# Reading a binder surface, one mutation at a time

The binder covers a mostly helical patch of its target. One target helix supplies acidic residues at one end and greasy and small ones further along, then runs into a loop. A second stretch adds a leucine-rich edge. The target is a DUF3240 domain-containing protein from Piscirickettsiaceae, and the binder is a 76-residue minibinder.

Target sequence: MNSMPIFEHCLFRLQFDSELYDNVTDALLSYPQRELTFVALPVQAHTYPLESITEQVSGYKSKTLLEVTVHCNEARAIYQHLRGLLPNAALQLQLMPLLQPDWL

Starting binder: SNREAYELLRRLEELVIEYAETEDPEVREEGFRVVAELAKRISSYEARILYNFVVGNMGSIHMLRAVERLMRKYSQ

Predicted starting complex, target first:
Amino acid sequence: MNSMPIFEHCLFRLQFDSELYDNVTDALLSYPQRELTFVALPVQAHTYPLESITEQVSGYKSKTLLEVTVHCNEARAIYQHLRGLLPNAALQLQLMPLLQPDWL
Amino acid sequence: SNREAYELLRRLEELVIEYAETEDPEVREEGFRVVAELAKRISSYEARILYNFVVGNMGSIHMLRAVERLMRKYSQ
């Protein structure tokens, strides 16, 4: 019987409208169990519909892609913290297991 | 009013700085009381953010930054 790969860490990736940057980052930074660290990238999302005047002029949505490396068993708690604070925000979450190569 | 929220936020800013220096639990307790008063005057989201900071991260630069941003919003 083949064993499954063991994944201790996960990439917790959020994508959201850049207008929400302060809201989302404040929510993450207020996580009471530990200080979270993350990277955030401004991205141009070519998705529709374009809703604001700024988006209609530019031709894209201004979104932020934010990534936290977390222990996989903590990911649900972090998401629940965010969702409790921002129940109506459009947050796209991807959770991706990270391989831990034996040569690192 | 925005003025009342601003004044409470300035008080909270002072408490954040004091807690960063002292870690005095009485300063954190005053923080909870100030956030409770703020909750009557600012959005539910904003109050819950500040509450979470008082619980687990009082005195952090991140709380200070959040309070200062809110002060700018309510200074109008």
């Amino acid at each position: 019987m083949n064993s499954m790969p063991i994944f201790e860490h996960c990439l917790f990736r959020l994508q959201f409208d850049s207008e929400l940057y302060d809201n989302v980052t404040d929510a993450l930074l207020s996580y009471p169990q530990r200080e979270l660290t993350f990277v955030a990238l401004p991205v141009q999302a070519h998705t529709y519909p374009l809703e604001s005047i700024t988006e209609q002029v530019s031709g894209y949505k201004s979104k932020t892609l934010l990534e936290v490396t977390v222990h996989c068993n903590e990911a649900r708690a972090i998401y629940q913290h965010l969702r409790g604070l921002l129940p109506n925000a459009a947050l796209q979450l991807q959770l991706m297991p990270l391989l831990q190569p034996d040569w690192l | 009013s925005n003025r009342e929220a601003y004044e409470l936020l300035r008080r909270l800013e002072e408490l954040v700085i004091e807690y960063a220096e002292t870690e005095d639990p009485e300063v954190r307790e005053e923080g909870f009381r100030v956030v409770a008063e703020l909750a009557k005057r600012i959005s539910s989201y904003e109050a819950r953010i500040l509450y979470n900071f008082v619980v687990g991260n009082m005195g952090s630069i991140h709380m200070l930054r959040a309070v200062e941003r809110l002060m700018r919003k309510y200074s109008q």

On the target, N23, D26, A27, L29 and S30 lie on the first helix, E35 in the loop after it, and G84, L85 and L86 on the second stretch. The binder meets them with two helices, its third and fourth. Helix 3 brings Y45, R48, I49, N52 and F53; helix 4 brings H62 and R69. Structures and binding outcomes alike are computed, and no experiment stands behind them.

Each mutant below is compared with the running best, which at first is the starting binder.

## Helix 3 over the target's L85 and L29

The binder's R48 sits on helix 3, where its side chain hydrogen-bonds to the backbone of the target's G84 and rests against L85. R48→Q swaps a long, charged side chain for a shorter, neutral one. What happens to predicted binding? Nothing. The mutant ranks about level, and the running best stays as it is. Q48 still touches L85 but loses the bond to G84, so that bond probably contributes little here.

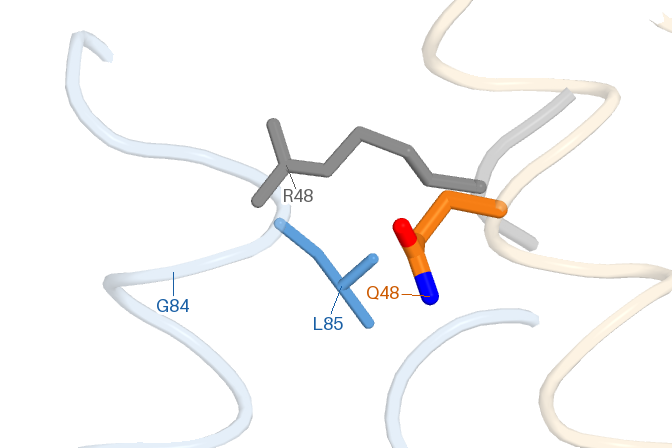
R48→Q beside the target's G84 and L85, with the old side chain gray, the new one orange and the target's residues blue. Only one of the repeated predictions is pictured each time, with dashes for its possible hydrogen bonds; the description keeps to bonds found in a majority of the models.

Further along helix 3, the binder's F53 lays its aromatic ring against the target's L29 and S30. F53→T puts a small, polar side chain there. Would the mutant bind more weakly than the running best, or more strongly? More weakly, the model predicts, so F53 stays. T53 has no reliably modelled position, and a likely reason is that it is too small and too polar to replace the ring against L29.

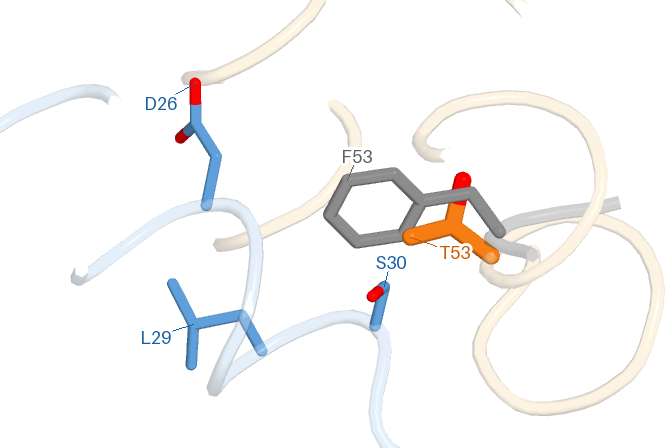
F53→T near the target's D26, L29 and S30.

## Helix 4's arginine and the loop before it

The binder's R69, on helix 4, forms a salt bridge with the target's D26. R69→E reverses the charge. Does predicted binding go down? Yes, it does, and the mutation is dropped. The model finds no dependable placement for E69. Two negative charges facing each other probably repel.

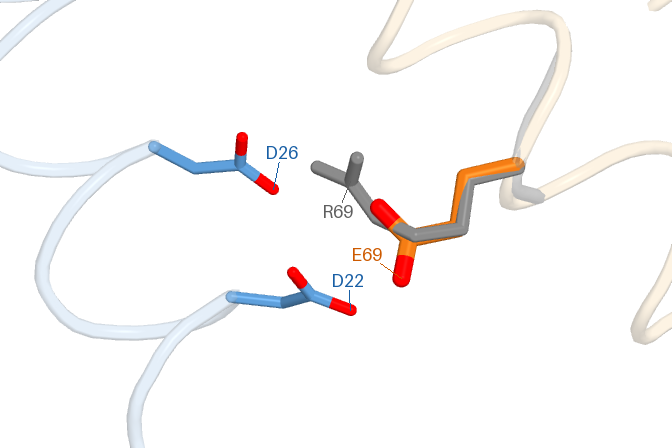
R69→E laid onto the earlier design's pose, with the target's D22 and D26.

The binder's N57 lies in the loop between helices 3 and 4, making only faint contact with the target's L29, S30, Y31 and P32. N57→M gives it a longer, greasy side chain. Is the binder likely to become stickier? No, it probably stays about the same, and N57 is kept. M57 does reach the target's R34 and E35, but a greasy side chain probably gains little beside two charged ones.

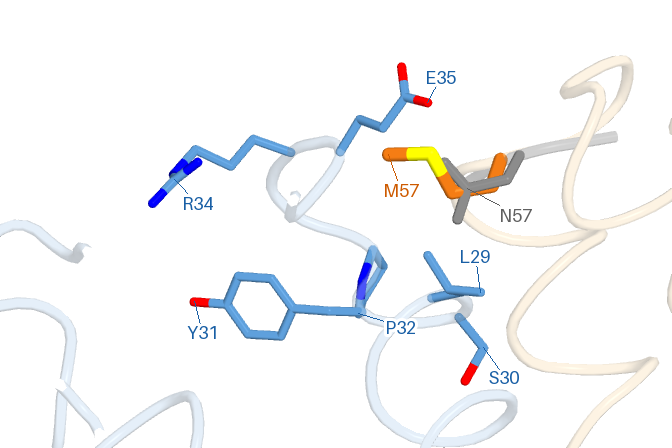
N57→M with the target's L29, S30, Y31, P32, R34 and E35.

R69→A returns to the salt bridge with the target's D26, this time cutting the side chain short without adding a charge. How well does this mutant bind? Probably less well than the running best, which keeps R69. A69 cannot be placed with confidence. Alanine has no charge to offer D26, so losing the attraction may be harmful even without repulsion.

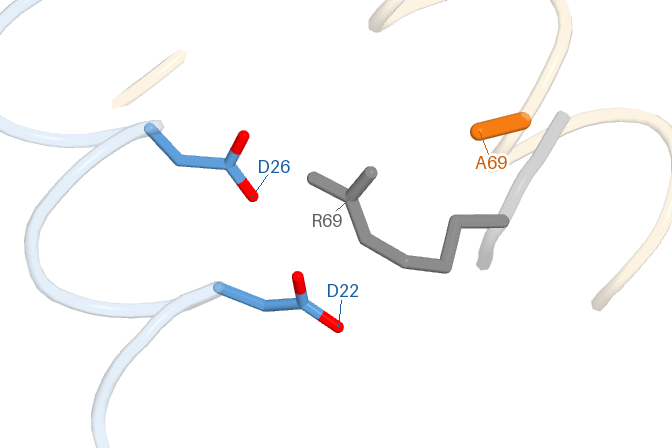
R69→A with the target's D22 and D26.

N57→Q works on the same lightly touching loop residue, adding length while keeping the side chain polar. What is the predicted effect on binding? Improvement. This mutant becomes the running best, so Q57 is carried forward. Q57 hydrogen-bonds to the backbone of the target's Y31 and R34 and rests on E35. Since M57 also reaches R34 and E35 without a gain, the polar end of glutamine is probably what helps, not length alone.

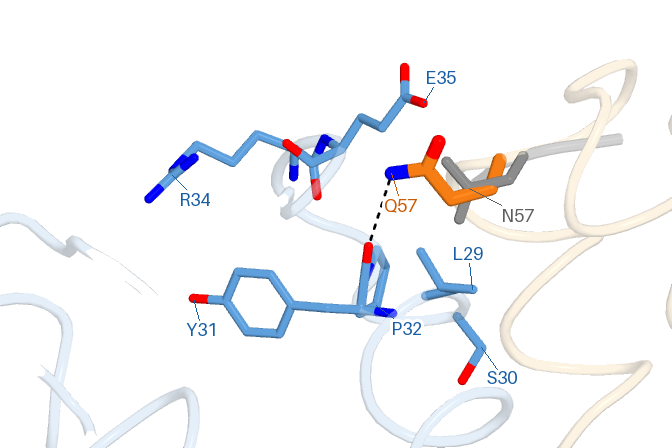
N57→Q with the target's L29, S30, Y31, P32, R34 and E35.

## N52 at the center, R69 at the edge

On helix 3, the binder's N52 touches the target's S30 and H81. N52→E makes the side chain a little longer and negatively charged. Is the mutant weaker or stronger than the running best? Weaker, by prediction, and N52 remains. The model gives E52 no trustworthy position. The added charge may suit this spot poorly, though the contacts alone do not settle it.

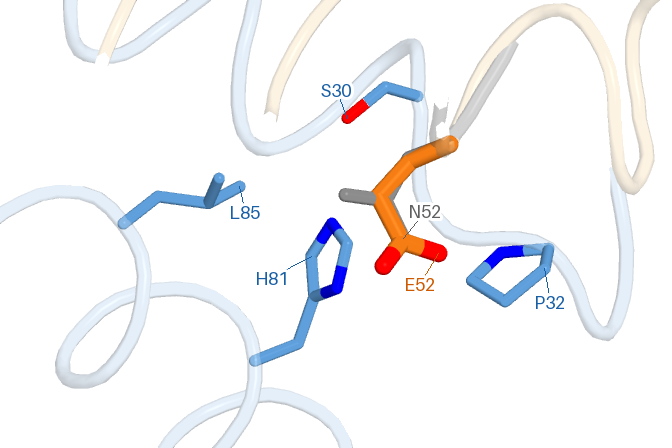
N52→E with the target's S30, P32, H81 and L85.

In the running best, the binder's R69 lies against the target's D22 as well as pairing with D26. R69→H offers a shorter side chain that is mostly uncharged at neutral pH. After this mutation, does predicted binding fall? Yes, and by a wide margin, so R69 stays. H69 has no clear modelled pose. It probably gives the two aspartates too little positive charge.

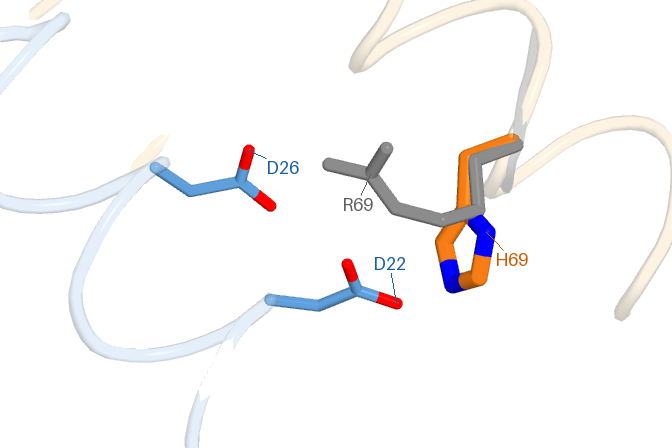
R69→H laid onto the earlier design's pose, with the target's D22 and D26.

R69→E comes up again, now in a binder that carries Q57. The arginine it removes touches the target's D22 and bridges to D26. Is the mutant likely to be stickier? No, it is predicted to be much less sticky, and it is not kept. Again E69 cannot be placed reliably, and like charges facing each other remain the likely reason. The better loop contact does not rescue the reversed charge.

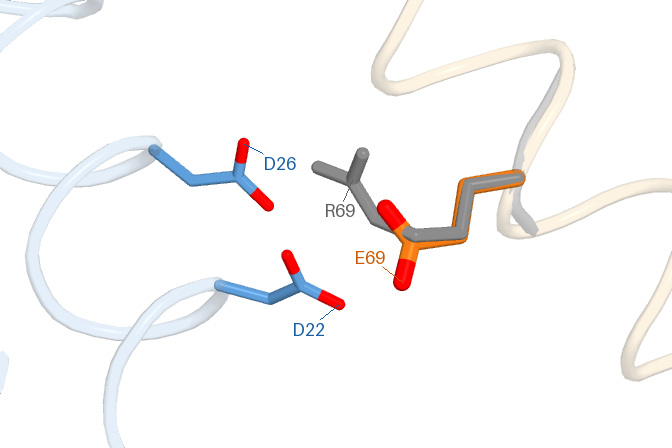
R69→E laid onto the earlier design's pose, with the target's D22 and D26.

## The near end of helix 3

The binder's I49 presses a greasy side chain against the target's D26, A27 and L85. I49→N makes that side chain polar. How well does the mutant bind? Probably less well than the running best, so I49 is retained. N49 ends up without a confident placement. A polar group is probably a poor partner for A27 and L85.

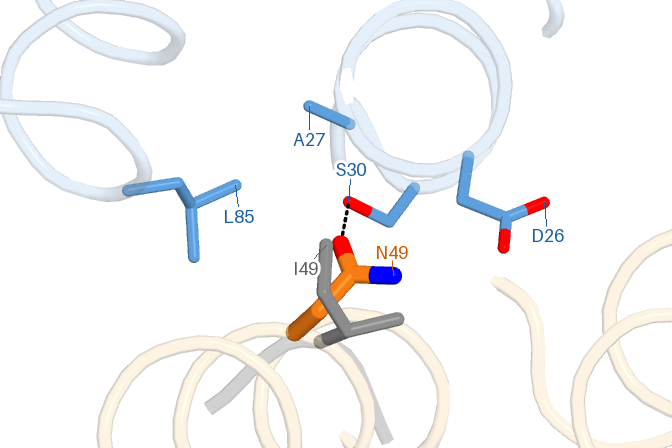
I49→N with the target's D26, A27, S30 and L85.

I49→V starts from the same contacts with the target's D26, A27 and L85, but stays greasy and becomes slightly smaller. How does predicted binding respond? It improves. V49 joins Q57 in the running best. Oddly, V49 touches only L85, fewer residues than before, so the contacts do not explain the gain. They show only that a smaller greasy side chain is accepted here.

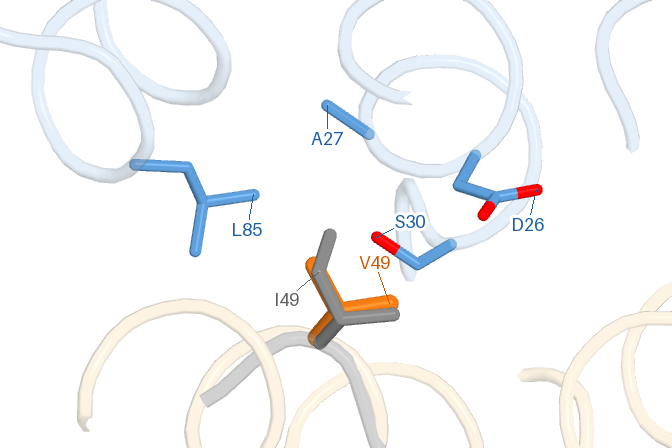
I49→V with the target's D26, A27, S30 and L85.

The binder's Y45 hydrogen-bonds to the backbone of the target's N23 and lays its ring over N23, L85 and L86. Y45→D replaces it with a small, negatively charged side chain. Would that bind more strongly or more weakly? Far more weakly, according to the model, and Y45 stays. D45 has no settled position. It lacks the ring that covers the two leucines, which is probably a large part of the loss.

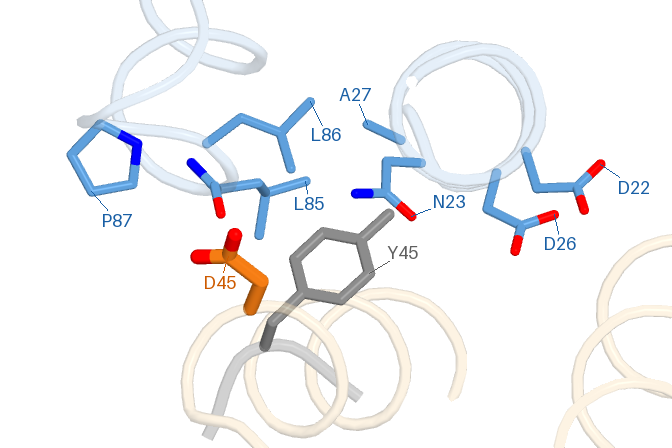
Y45→D with the target's D22, N23, D26, A27, L85, L86 and P87.

## The salt bridge and the middle of helix 3

R69→M tests the salt bridge with the target's D26 in another way: methionine is long like arginine, but uncharged. Does predicted binding drop? Yes, steeply, and R69 is kept. The model is unsure where M69 goes. With a long side chain failing too, it is probably the positive charge that the target's acidic residues need.

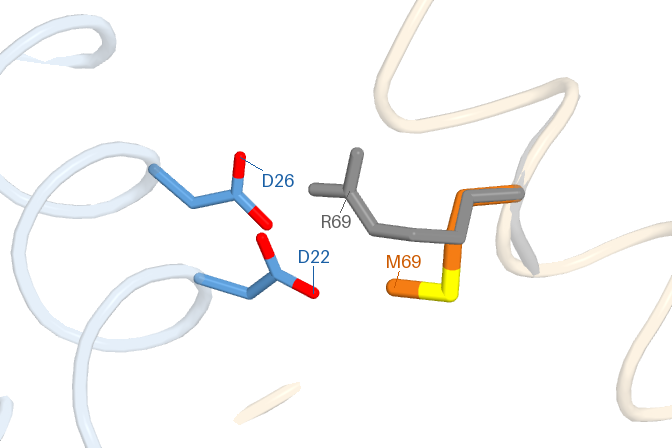
R69→M laid onto the earlier design's pose, with the target's D22 and D26.

N52→Y returns to the residue that touches the target's S30 and H81, and brings in a large aromatic ring. Is the binder likely to be stickier? Yes, stickier by prediction, and Y52 enters the running best beside Q57 and V49. Y52 keeps S30 and H81 and adds the target's P32 and L85, while Q57 now also touches S30. The bigger ring probably covers more of this surface than asparagine can.

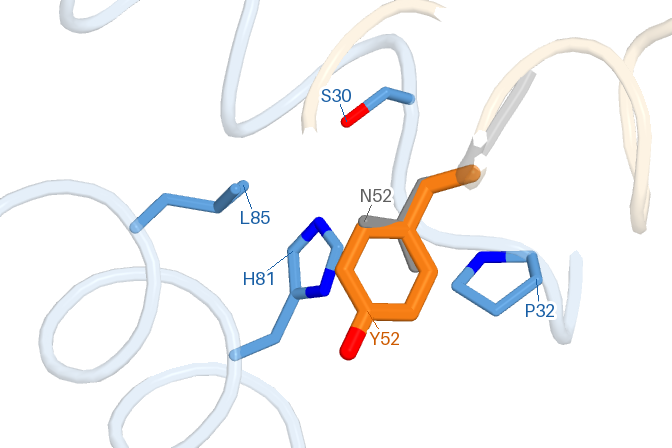
N52→Y with the target's S30, P32, H81 and L85.

## The face over L29 and E35

On helix 4, the binder's H62 rests on the target's L29 and E35 and hydrogen-bonds to E35. H62→R supplies a longer, positively charged side chain. How well does the mutant bind? Probably much less well than the running best, which keeps H62. R62 still touches L29 and E35, but its hydrogen bond now goes to the backbone of the target's L36. Nearby, Q57 trades its bond to the R34 backbone for one to L29 and loses S30, and R69 no longer rests on D22. The longer side chain may disturb its neighbors, though this is only an inference.

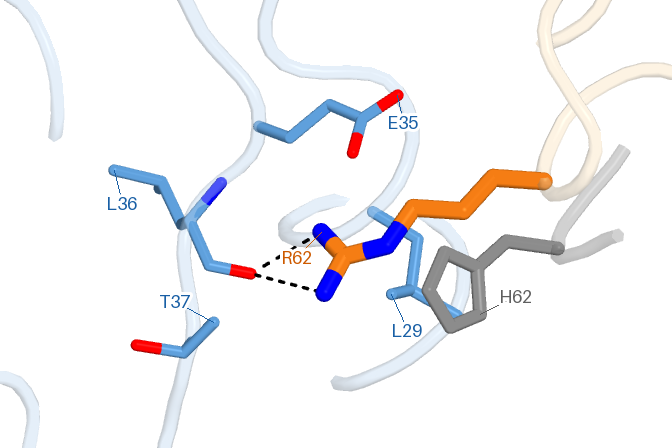
H62→R with the target's L29, E35, L36 and T37.

The binder's F53 still covers the target's L29 and S30. F53→L keeps the position greasy but removes the ring. What is the effect on predicted binding? Decline, and a large one, so F53 stays. L53 touches S30 but not L29. Q57 also loses S30, and R69 loses its contact and salt bridge with D22. Leucine probably fills the space less well than the flat ring.

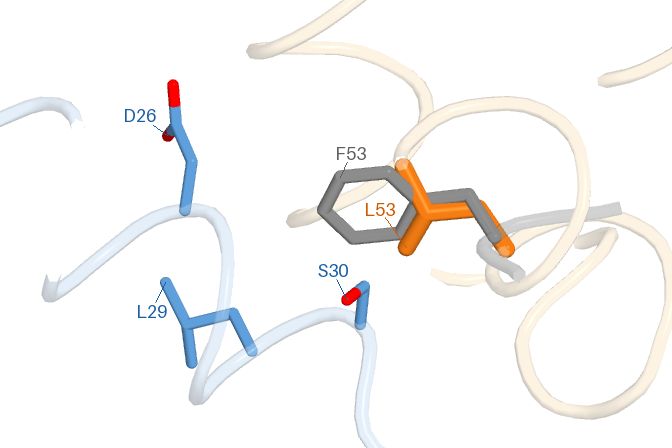
F53→L with the target's D26, L29 and S30.

F53→Y keeps the ring over the target's L29 and S30 and adds a hydroxyl group. Is this mutant stronger or weaker than the running best? Much weaker, the model expects, and F53 remains. Y53 touches the same two residues, yet Q57 again loses S30 and R69 again loses D22. The extra polar group may be unwelcome here, but the direct contacts do not explain so large a drop.

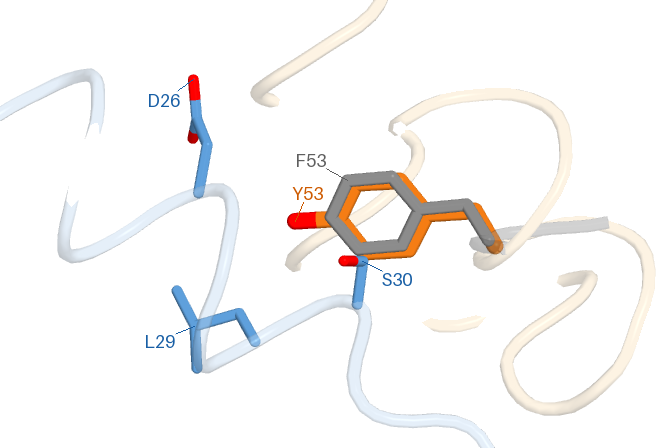
F53→Y with the target's D26, L29 and S30.

## The G84 edge

R48→M removes both the charge and the hydrogen-bonding group that reaches the backbone of the target's G84, while leaving a long side chain near L85. Does predicted binding go down? No, it stays about level, and R48 is kept. M48 only grazes L85. As with Q48, losing the bond to G84 costs little, which suggests a tolerant position.

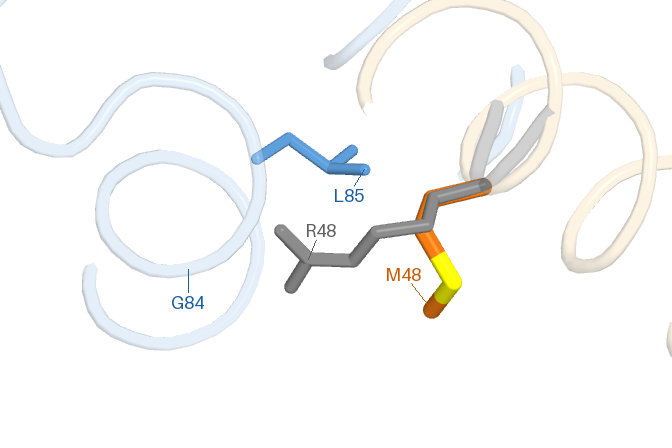
R48→M with the target's G84 and L85.

The overall best is therefore the starting binder with three mutations, N57→Q, I49→V and N52→Y. It is predicted to bind far better than the start.

Final binder: SNREAYELLRRLEELVIEYAETEDPEVREEGFRVVAELAKRISSYEARVLYYFVVGQMGSIHMLRAVERLMRKYSQ

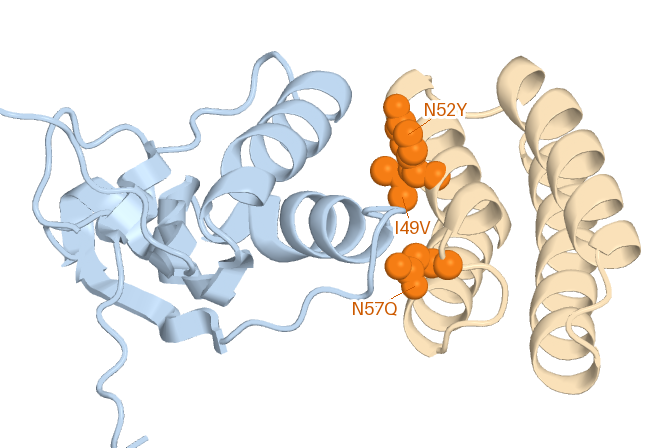
The whole final complex, target pale blue and binder pale orange, with the side chains that differ from the start as orange spheres.

## What this target wants from a binder

The predictions favor a positive charge opposite the target's D22 and D26. Arginine at 69 outperforms glutamate, alanine, histidine and methionine, so neither length nor small size makes up for the missing charge.

Over the target's L29 and S30, they favor phenylalanine at 53. Threonine, leucine and even tyrosine do worse, so both the ring and its plain, greasy character seem to matter. At 52, a broad aromatic side chain is favored across S30, P32, H81 and L85, and a negative charge is best avoided.

Near L85, position 49 favors a compact greasy side chain and disfavors a polar one, though why valine beats isoleucine stays unclear. Y45 looks valuable over L85 and L86, but only aspartate has been tried in its place. H62 likewise has a single comparison, with arginine, which does much worse.

In the loop, glutamine at 57 is favored for its reach to the backbone of Y31 and R34; a greasy side chain of similar length brings no gain. Position 48 tolerates change, and neither replacement improves on arginine, so it seems a poor place to look for large gains.